The target was an SRPBCC domain-containing protein from Terriglobales.

Target sequence: MGTATAPKAQQNLQVLEVVREVEIAASIDIVFETVLEQLGPMLSCGEDAPLLDMKLEAWPGGRWFRDLGNGAGHLWGHVQAIRPPELLELHGPMFMSAAATSHVQFRLQEVDGLTRLDFSHRAMGLIPLELQDGVDVNQGWTNYFAKLRGCVDKRLKP

Starting nanobody, numbered sequentially rather than by an antibody scheme: QVQLVESGGGLVQAGGSLRLSCAASGSIDSFLAMGWYRQAPGKQRELVAAIANNGNTHYGDFVKGRFTISRGNAKNTVYLQMNSLSVEDTAVYYCAAEGPGRGIYPELYWGQGTQVTVSS

Folding the sequences together gives this model.
């Protein structure tokens, strides 16, 4: 009898979570519109626009994807729920080309003329090793919210 | 640290051509994309051309086939061939590189810019 081939090495499922509570000095409508723009093309806000095109189709089942041109691209996911100006949920692998998925939620309330934004990003699955400690994912969202504040500020100062 | 150095700008007559070049150096060995933005006085910075690390290219609508971005033989080097230039192309042209980050938004790195002036 020949030696049986061993199964592939065991793989562990991983989870990640990023949670933010952000207060922005602007109306809920301005903040929500800016959230959508910052998940798609960011050109309206100034010089920090990415070189690679990003698109968000802001309706249920709409695509969230990176367009590389010539029919190439990377699907980040779809809109799972949207209720302007209070709720946006996205689902999909995002920047991970892996057997993993994410749920992203932006929930907005207007409180005393300010916007409170409760944010979460939860990922699970076979998350790439370099992402498992959450450092890059956390930094990415930190950068996102810093840019969001700046874009909102530009809208308020004609 | 990452540094981007542009060259090739200058004064050119309308209808003429220029070739811009940019080289990136420093702590990052490769980028997701490199490209060019431009900013005319009083206007917002706008994308001119980008080339992804897989070679795919993208151009701003105003380019209309007049410009071509390409990679050089040297690592992290890109060129912008600009043909059929008009006065509206007068701007500071900035090289940019999109970092290799694996988060939501990779960081952009910027050169100091090179002036392109098109005379009529």
């Amino acid at each position: 009898m020949g030696t049986a081939t061993a199964p592939k090495a065991q793989q562990n499922l991983q989870v990640l979570e990023v949670v933010r509570e952000v207060e922005i000095a602007a109306s809920i409508d301005i903040v929500f519109e800016t959230v959508l723009e910052q998940l798609g093309p960011m050109l309206s806000c100034g010089e920090d626009a990415p070189l690679l095109d990003m698109k968000l189709e802001a309706w249920p089942g709409g695509r969230w994807f990176r367009d590389l041109g010539n029919g190439a691209g990377h699907l980040w996911g779809h809109v799972q729920a949207i209720r302007p100006p209070e709720l946006l949920e996205l689902h999909g692998p995002m920047f991970m080309s892996a057997a993993a998925t994410s749920h992203v939620q932006f929930r907005l309330q207007e409180v005393d003329g300010l916007t409170r934004l409760d944010f979460s990003h939860r990922a699970m699955g076979l998350i790439p090793l370099e992402l498992q400690d959450g450092v890059d994912v956390n930094q990415g969202w930190t950068n996102y919210f810093a840019k969001l504040r700046g874009c909102v500020d530009k809208r308020l100062k004609p | 640290q990452v540094q981007l150095v542009e060259s090739g700008g200058g004064l050119v007559q309308a209808g003429g051509s220029l070739r811009l070049s940019c080289a990136a150096s420093g702590s990052i060995d490769s980028f997701l994309a490199m490209g060019w933005y431009r900013q005319a006085p009083g206007k917002q910075r706008e994308l001119v051309a980008a080339i992804a690390n897989n070679g795919n290219t993208h151009y701003g609508d105003f380019v209309k086939g007049r410009f071509t971005i390409s990679r050089g033989n040297a690592k992290n080097t890109v060129y912008l061939q600009m043909n059929s230039l008009s006065v509206e192309d007068t701007a500071v042209y900035y090289c940019a590189a999109e970092g290799p980050g694996r988060g939501i938004y990779p960081e952009l790195y910027w050169g100091q810019g090179t002036q392109v002036t098109v005379s009529s």

All structures and binding outcomes here are computed predictions, with nothing measured experimentally.

The first step was Gly35Ile in the binder's CDR1, where glycine only grazed target Leu51. Predicted affinity fell, and the starting design remained the current lead. The variant could not be placed on the target with confidence, so there were no new contacts to read. A branched side chain may simply have needed more room than the glycine site offered.

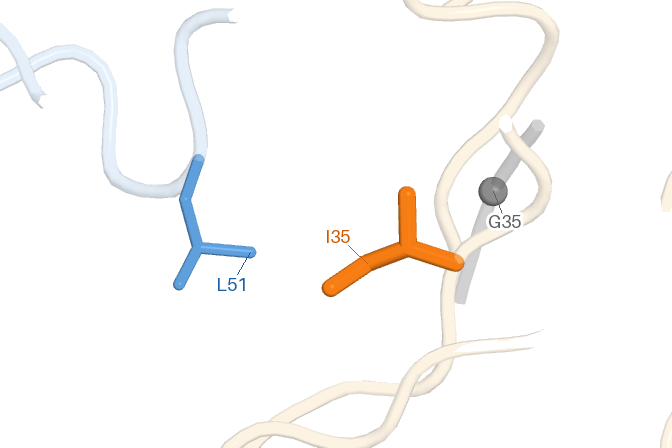
Gly35Ile is shown beside target Leu51, with the old side chain in gray, the new one in orange and the target in blue. In every panel, a dashed line is a polar contact in that particular model; some don't hold up in repeat predictions, and the text doesn't count them.

Next came Ala33Met, also in CDR1, at an alanine that rested against target Leu51 and Leu52. This variant came out behind in the prediction and was dropped. It gave no reliable binding geometry either, perhaps because a methyl group already filled the space beside the two leucines and methionine crowded them.

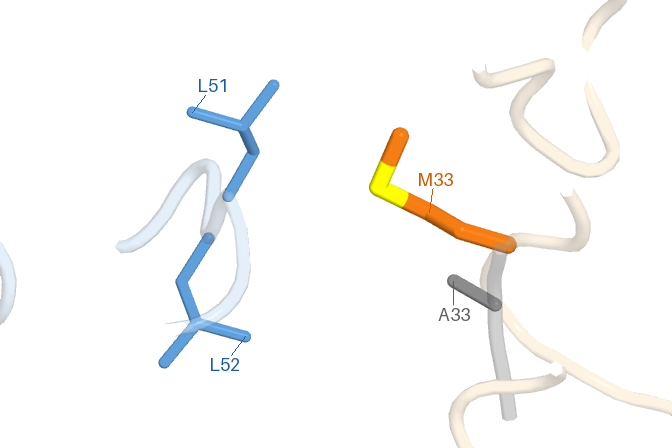
Ala33Met is shown with target Leu51 and Leu52.

Leu108Tyr changed a CDR3 leucine that lay against Pro50 and Leu51 in a target loop. The modelled interaction got stronger, and this became the current lead. Tyrosine still touched Leu51 and added a hydrogen bond to its backbone. Elsewhere, binder Glu98 lost its hydrogen bonds to the backbone of target Leu51 and Leu52, while binder Tyr105 traded contact with target Met42 for Asn143. The likely advantage was that one side chain could serve both the greasy surface and the polar backbone of the loop.

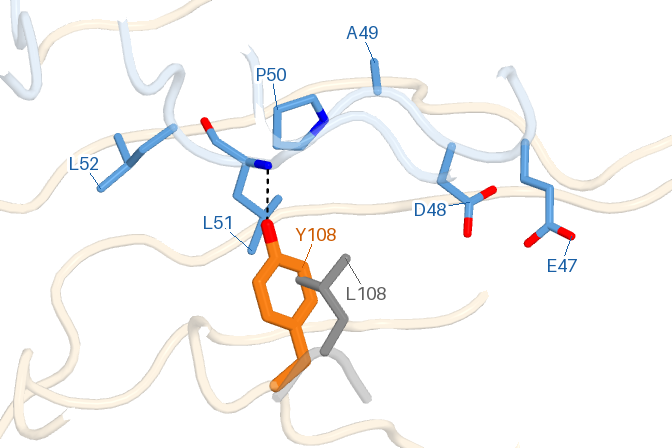
Leu108Tyr is shown along the target stretch from Glu47 to Leu52.

Tyr108Val then replaced that tyrosine, with its packing and hydrogen bond to target Leu51, by a small branched residue. Predicted binding was reduced, so tyrosine stayed. Valine made no lasting contact with the target and was probably too short to reach the loop. Binder Glu98 recovered its backbone hydrogen bonds and its packing on target Leu51, which evidently did not compensate.

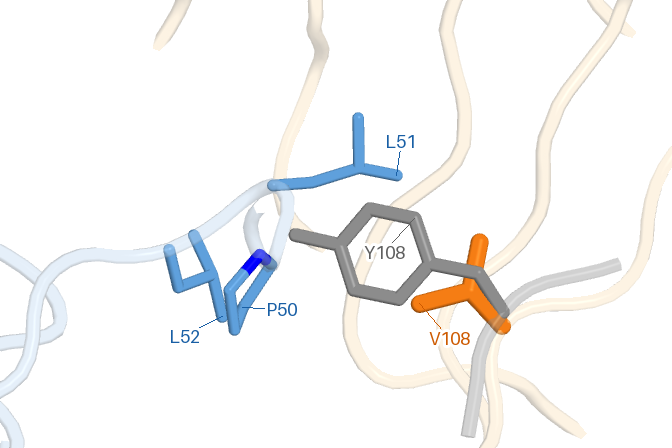
Tyr108Val is shown with target Pro50, Leu51 and Leu52.

Tyr108Trp put a larger aromatic ring in place of the same tyrosine beside target Leu51. Predicted affinity fell sharply, and the mutation was discarded. No dependable model of the complex emerged. Tryptophan can donate a hydrogen bond, but its bulk and differently placed donor may have been incompatible with the fit that tyrosine achieved.

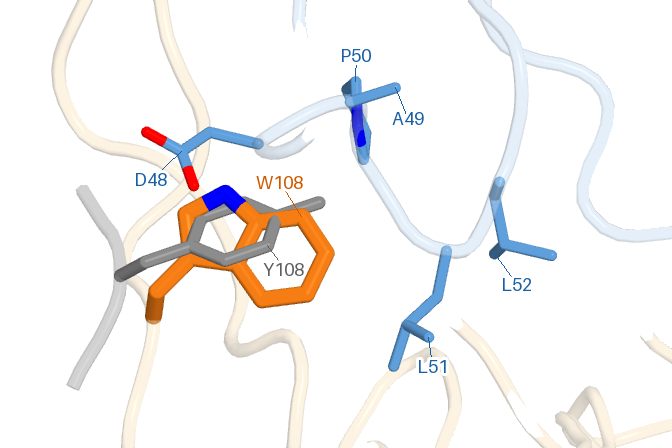
Tyr108Trp is shown along the target loop from Asp48 to Leu52.

The following step, Glu98Arg, reversed the charge of a CDR3 residue that formed a salt bridge with target Arg66. The variant came out far behind the current lead in the prediction. Its placement on the target was uncertain, but the chemistry suggested a cause: an attractive pair had been replaced by two bulky, positively charged groups facing each other.

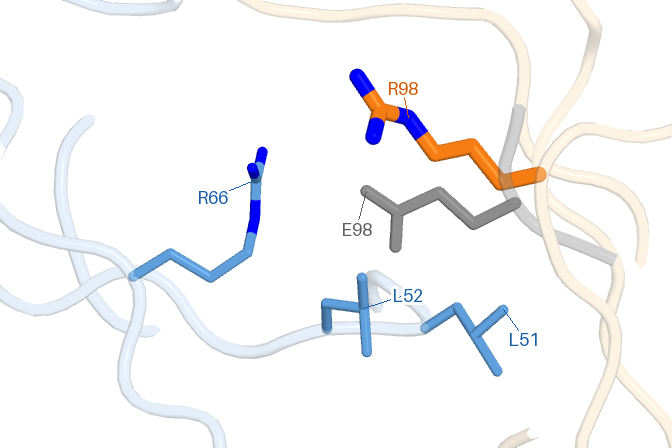
Glu98Arg is shown with target Leu51, Leu52 and Arg66.

Leu32Val shortened a CDR1 side chain that leaned on target Leu52. The modelled interaction got weaker, and leucine was retained. Valine still touched Leu52, so the contacts did not explain the loss, although a shorter side chain might have fitted less snugly.

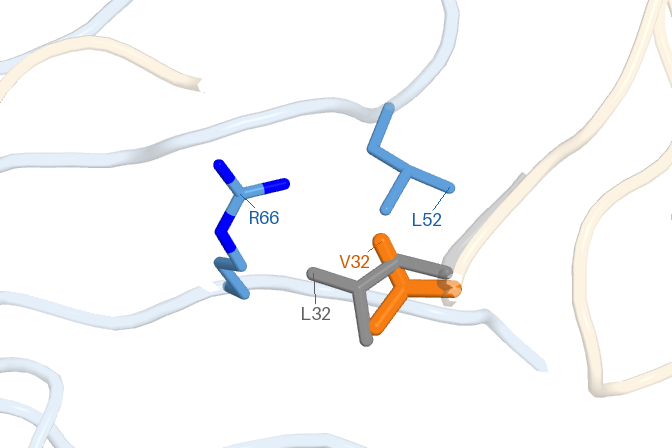
Leu32Val is shown with target Leu52 and Arg66.

In CDR3, Ile104Tyr altered a residue nestled among target Trp64, Trp76, Gly140 and Trp141. Predicted binding was reduced, leaving the current lead in place. The tyrosine variant had no trustworthy bound arrangement. This tryptophan-rich patch probably accommodated a compact aliphatic group more easily than a long, rigid ring with a polar tip.

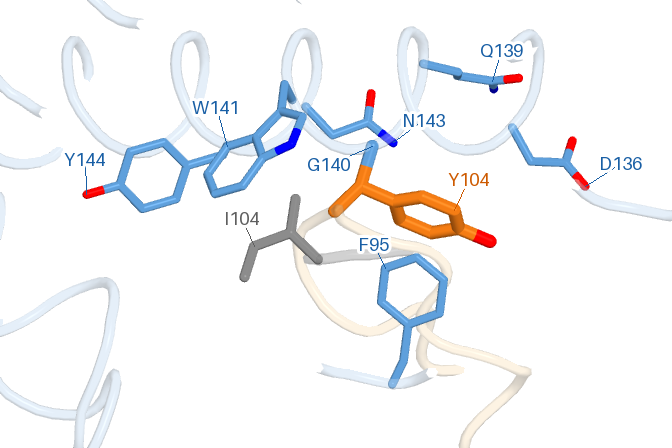
Ile104Tyr is shown with target residues including Phe95, Gly140, Trp141 and Tyr144.

Gly103Asn added a side chain next door, where the binder's glycine had only brushed target Trp76 and Phe95. Predicted affinity rose, and the mutation joined Leu108Tyr in the current lead. Asparagine hydrogen-bonded to the backbone of target Asp136 and settled against Gly140. A glycine in a helix leaves the nearby backbone accessible, which plausibly made this a good site for a small amide.

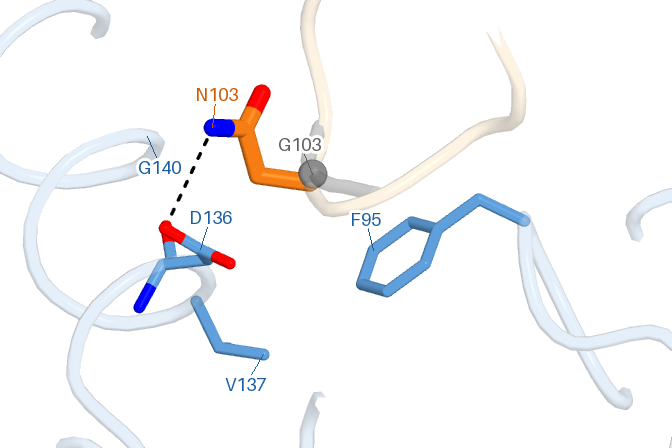
Gly103Asn is shown with target Phe95, Asp136, Val137 and Gly140.

Tyr108Phe removed just the hydroxyl from the binder tyrosine that touched target Leu51 and bonded to its backbone. The modelled interaction got much weaker, so tyrosine was kept. Phenylalanine lacked the hydrogen bond and lay against target Ala49 and Pro50 instead. Binder Tyr37 gained a hydrogen bond to the Pro50 backbone, and binder Ala96 gained contact with Leu51. The hydroxyl therefore seemed to hold the ring in position. Valine had also lacked the bond yet cost less, albeit in an earlier lead, so a displaced ring may have carried its own penalty.

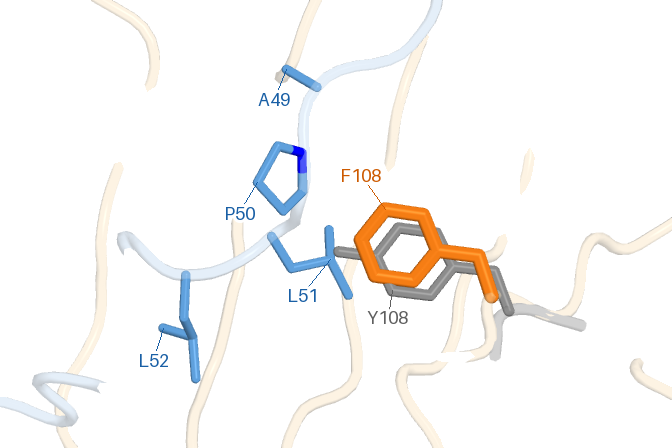
Tyr108Phe is shown with target Ala49, Pro50, Leu51 and Leu52.

Glu107Gln neutralized a CDR3 residue that had no persistent contact with the target. It came out ahead in the prediction and was carried forward. Glutamine made no steady contact either, and binder Asn56 lost its packing against target Leu68, so the contacts offered no explanation. A longer-range electrostatic effect or a shift in CDR3 conformation was possible.

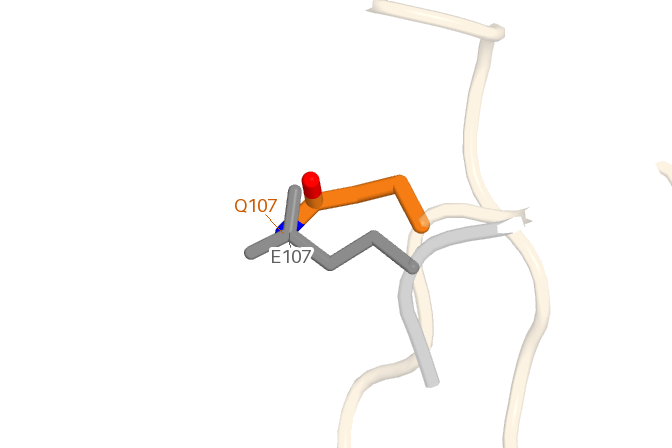
Glu107Gln is shown with no target residue close enough to be drawn.

In CDR2, Asn56Ala removed an amide from a residue that hydrogen-bonded to target Asn70 and to the backbone of Leu68 and Gly69. Predicted binding was essentially unchanged, and the current lead kept its asparagine. Alanine only skimmed those residues, while binder His58 gained a hydrogen bond to the backbone of target Leu51. That may have offset the loss, or the original bonds may have been worth little more than bonds to water.

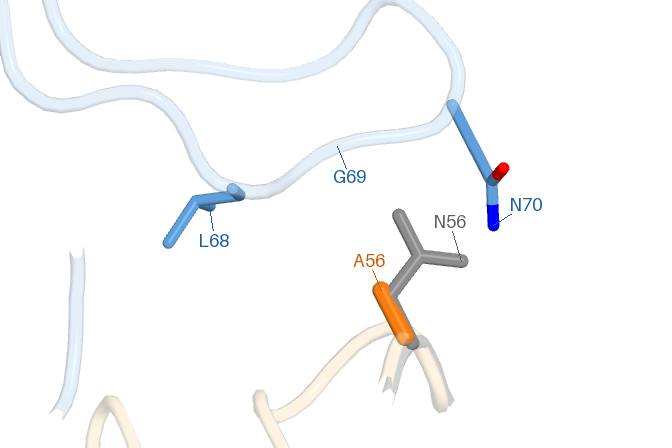
Asn56Ala is shown with target Leu68, Gly69 and Asn70.

Gly101Pro changed a CDR3 glycine that made glancing contact with target Phe95. Predicted binding was improved, and the variant became the current lead. Proline sat against Phe95, and binder Ile104 now reached that ring too. The extra hydrophobic contact was the likely benefit, perhaps helped by proline stiffening the loop in a suitable shape.

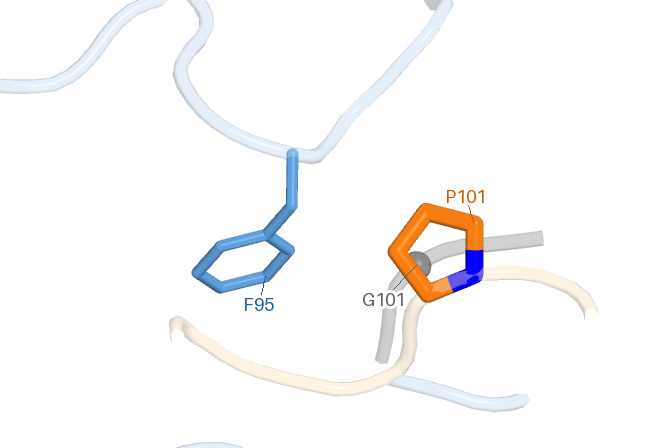
Gly101Pro is shown with target Phe95.

Ala52Leu enlarged a CDR2 residue that touched target Leu68. Predicted affinity fell steeply, and alanine stayed. The new leucine contacted both Leu52 and Leu68 of the target, but binder Ala33 lost its contact with target Leu52. The added bulk may have pushed apart surfaces that already fitted well.

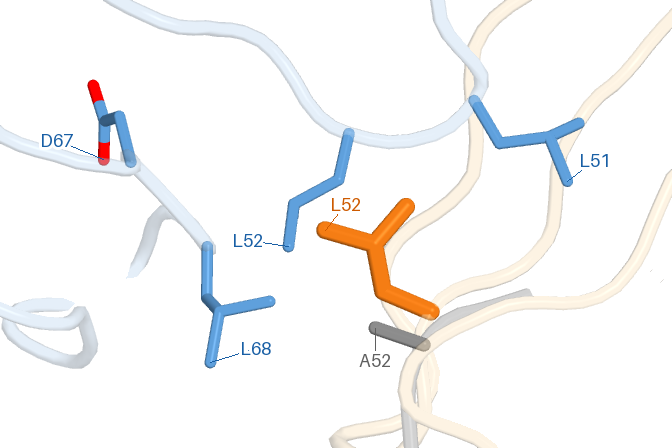
Binder Ala52Leu is shown with target Leu51, Leu52, Asp67 and Leu68.

Asn103Ile put a hydrophobic residue in place of the binder asparagine that bonded to the backbone of target Asp136 and touched Gly140. The prediction put it far behind the current lead, and it was not kept. Isoleucine rested against Asp136 without the hydrogen bond or the Gly140 contact. Binder Ile104 also lost contact with target Tyr144, although binder Leu32 gained contact with target Leu52. With glycine and isoleucine both trailing asparagine, the position appeared to reward a well-placed polar group more than bulk.

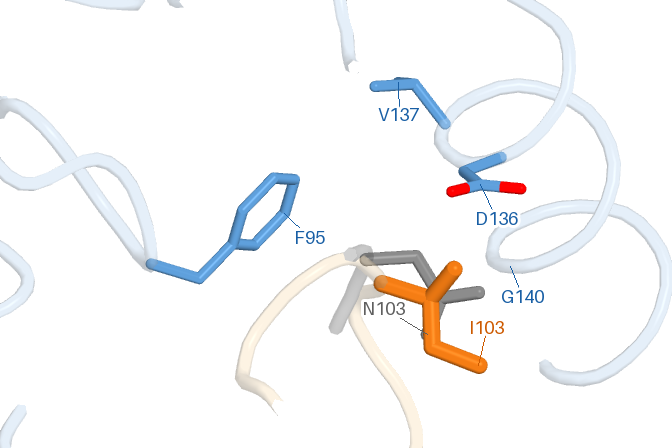
Asn103Ile is shown with target Phe95, Asp136, Val137 and Gly140.

The best design of the series was Gly101Pro/Gly103Asn/Glu107Gln/Leu108Tyr, which had a confidently modelled interface and came out far ahead of the start in the prediction.

Its sequence: QVQLVESGGGLVQAGGSLRLSCAASGSIDSFLAMGWYRQAPGKQRELVAAIANNGNTHYGDFVKGRFTISRGNAKNTVYLQMNSLSVEDTAVYYCAAEGPPRNIYPQYYWGQGTQVTVSS

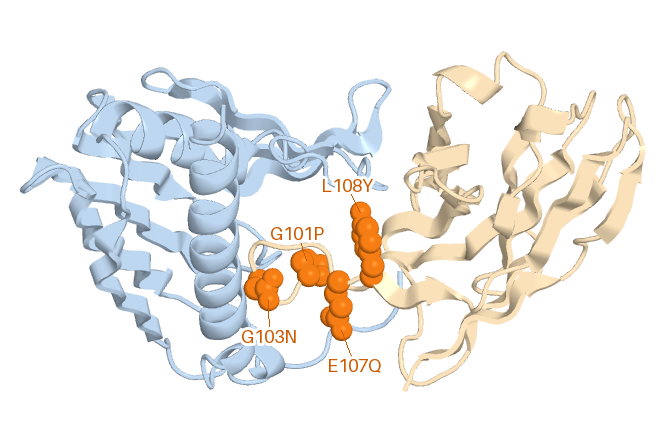
The whole final complex is shown with the target in pale blue, the binder in pale orange and the side chains that differ from the start as orange spheres.

Overall, the predictions favored a binder that engaged both the target loop around Leu51 and the aromatic patch beside the helix carrying Gly140. At the loop, they preferred tyrosine at binder position 108, combining packing with a backbone hydrogen bond, and an acidic Glu98 opposite target Arg66. Nearby, they favored small residues at binder positions 33, 35 and 52, and leucine over valine at 32.

At the aromatic patch, they favored binder Pro101 against target Phe95, the amide of binder Asn103 at the backbone of target Asp136, and a compact, hydrophobic Ile104 among target Trp76, Phe95, Trp141 and Tyr144. Neutral glutamine was preferred at binder position 107 for unclear reasons, while the amide at 56 was dispensable. In the final model, binder Arg45 and Arg102 formed salt bridges with target Asp48 and Asp136, respectively, and binder Tyr37 and Tyr105 lay against the loop and the helix, though none of these was varied.

The changes to avoid in the binder, according to the predictions, were above all arginine at 98, leucine at 52, isoleucine at 103, and phenylalanine or tryptophan at 108, followed by extra bulk at 33, 35 or 104 and valine at 32 or 108.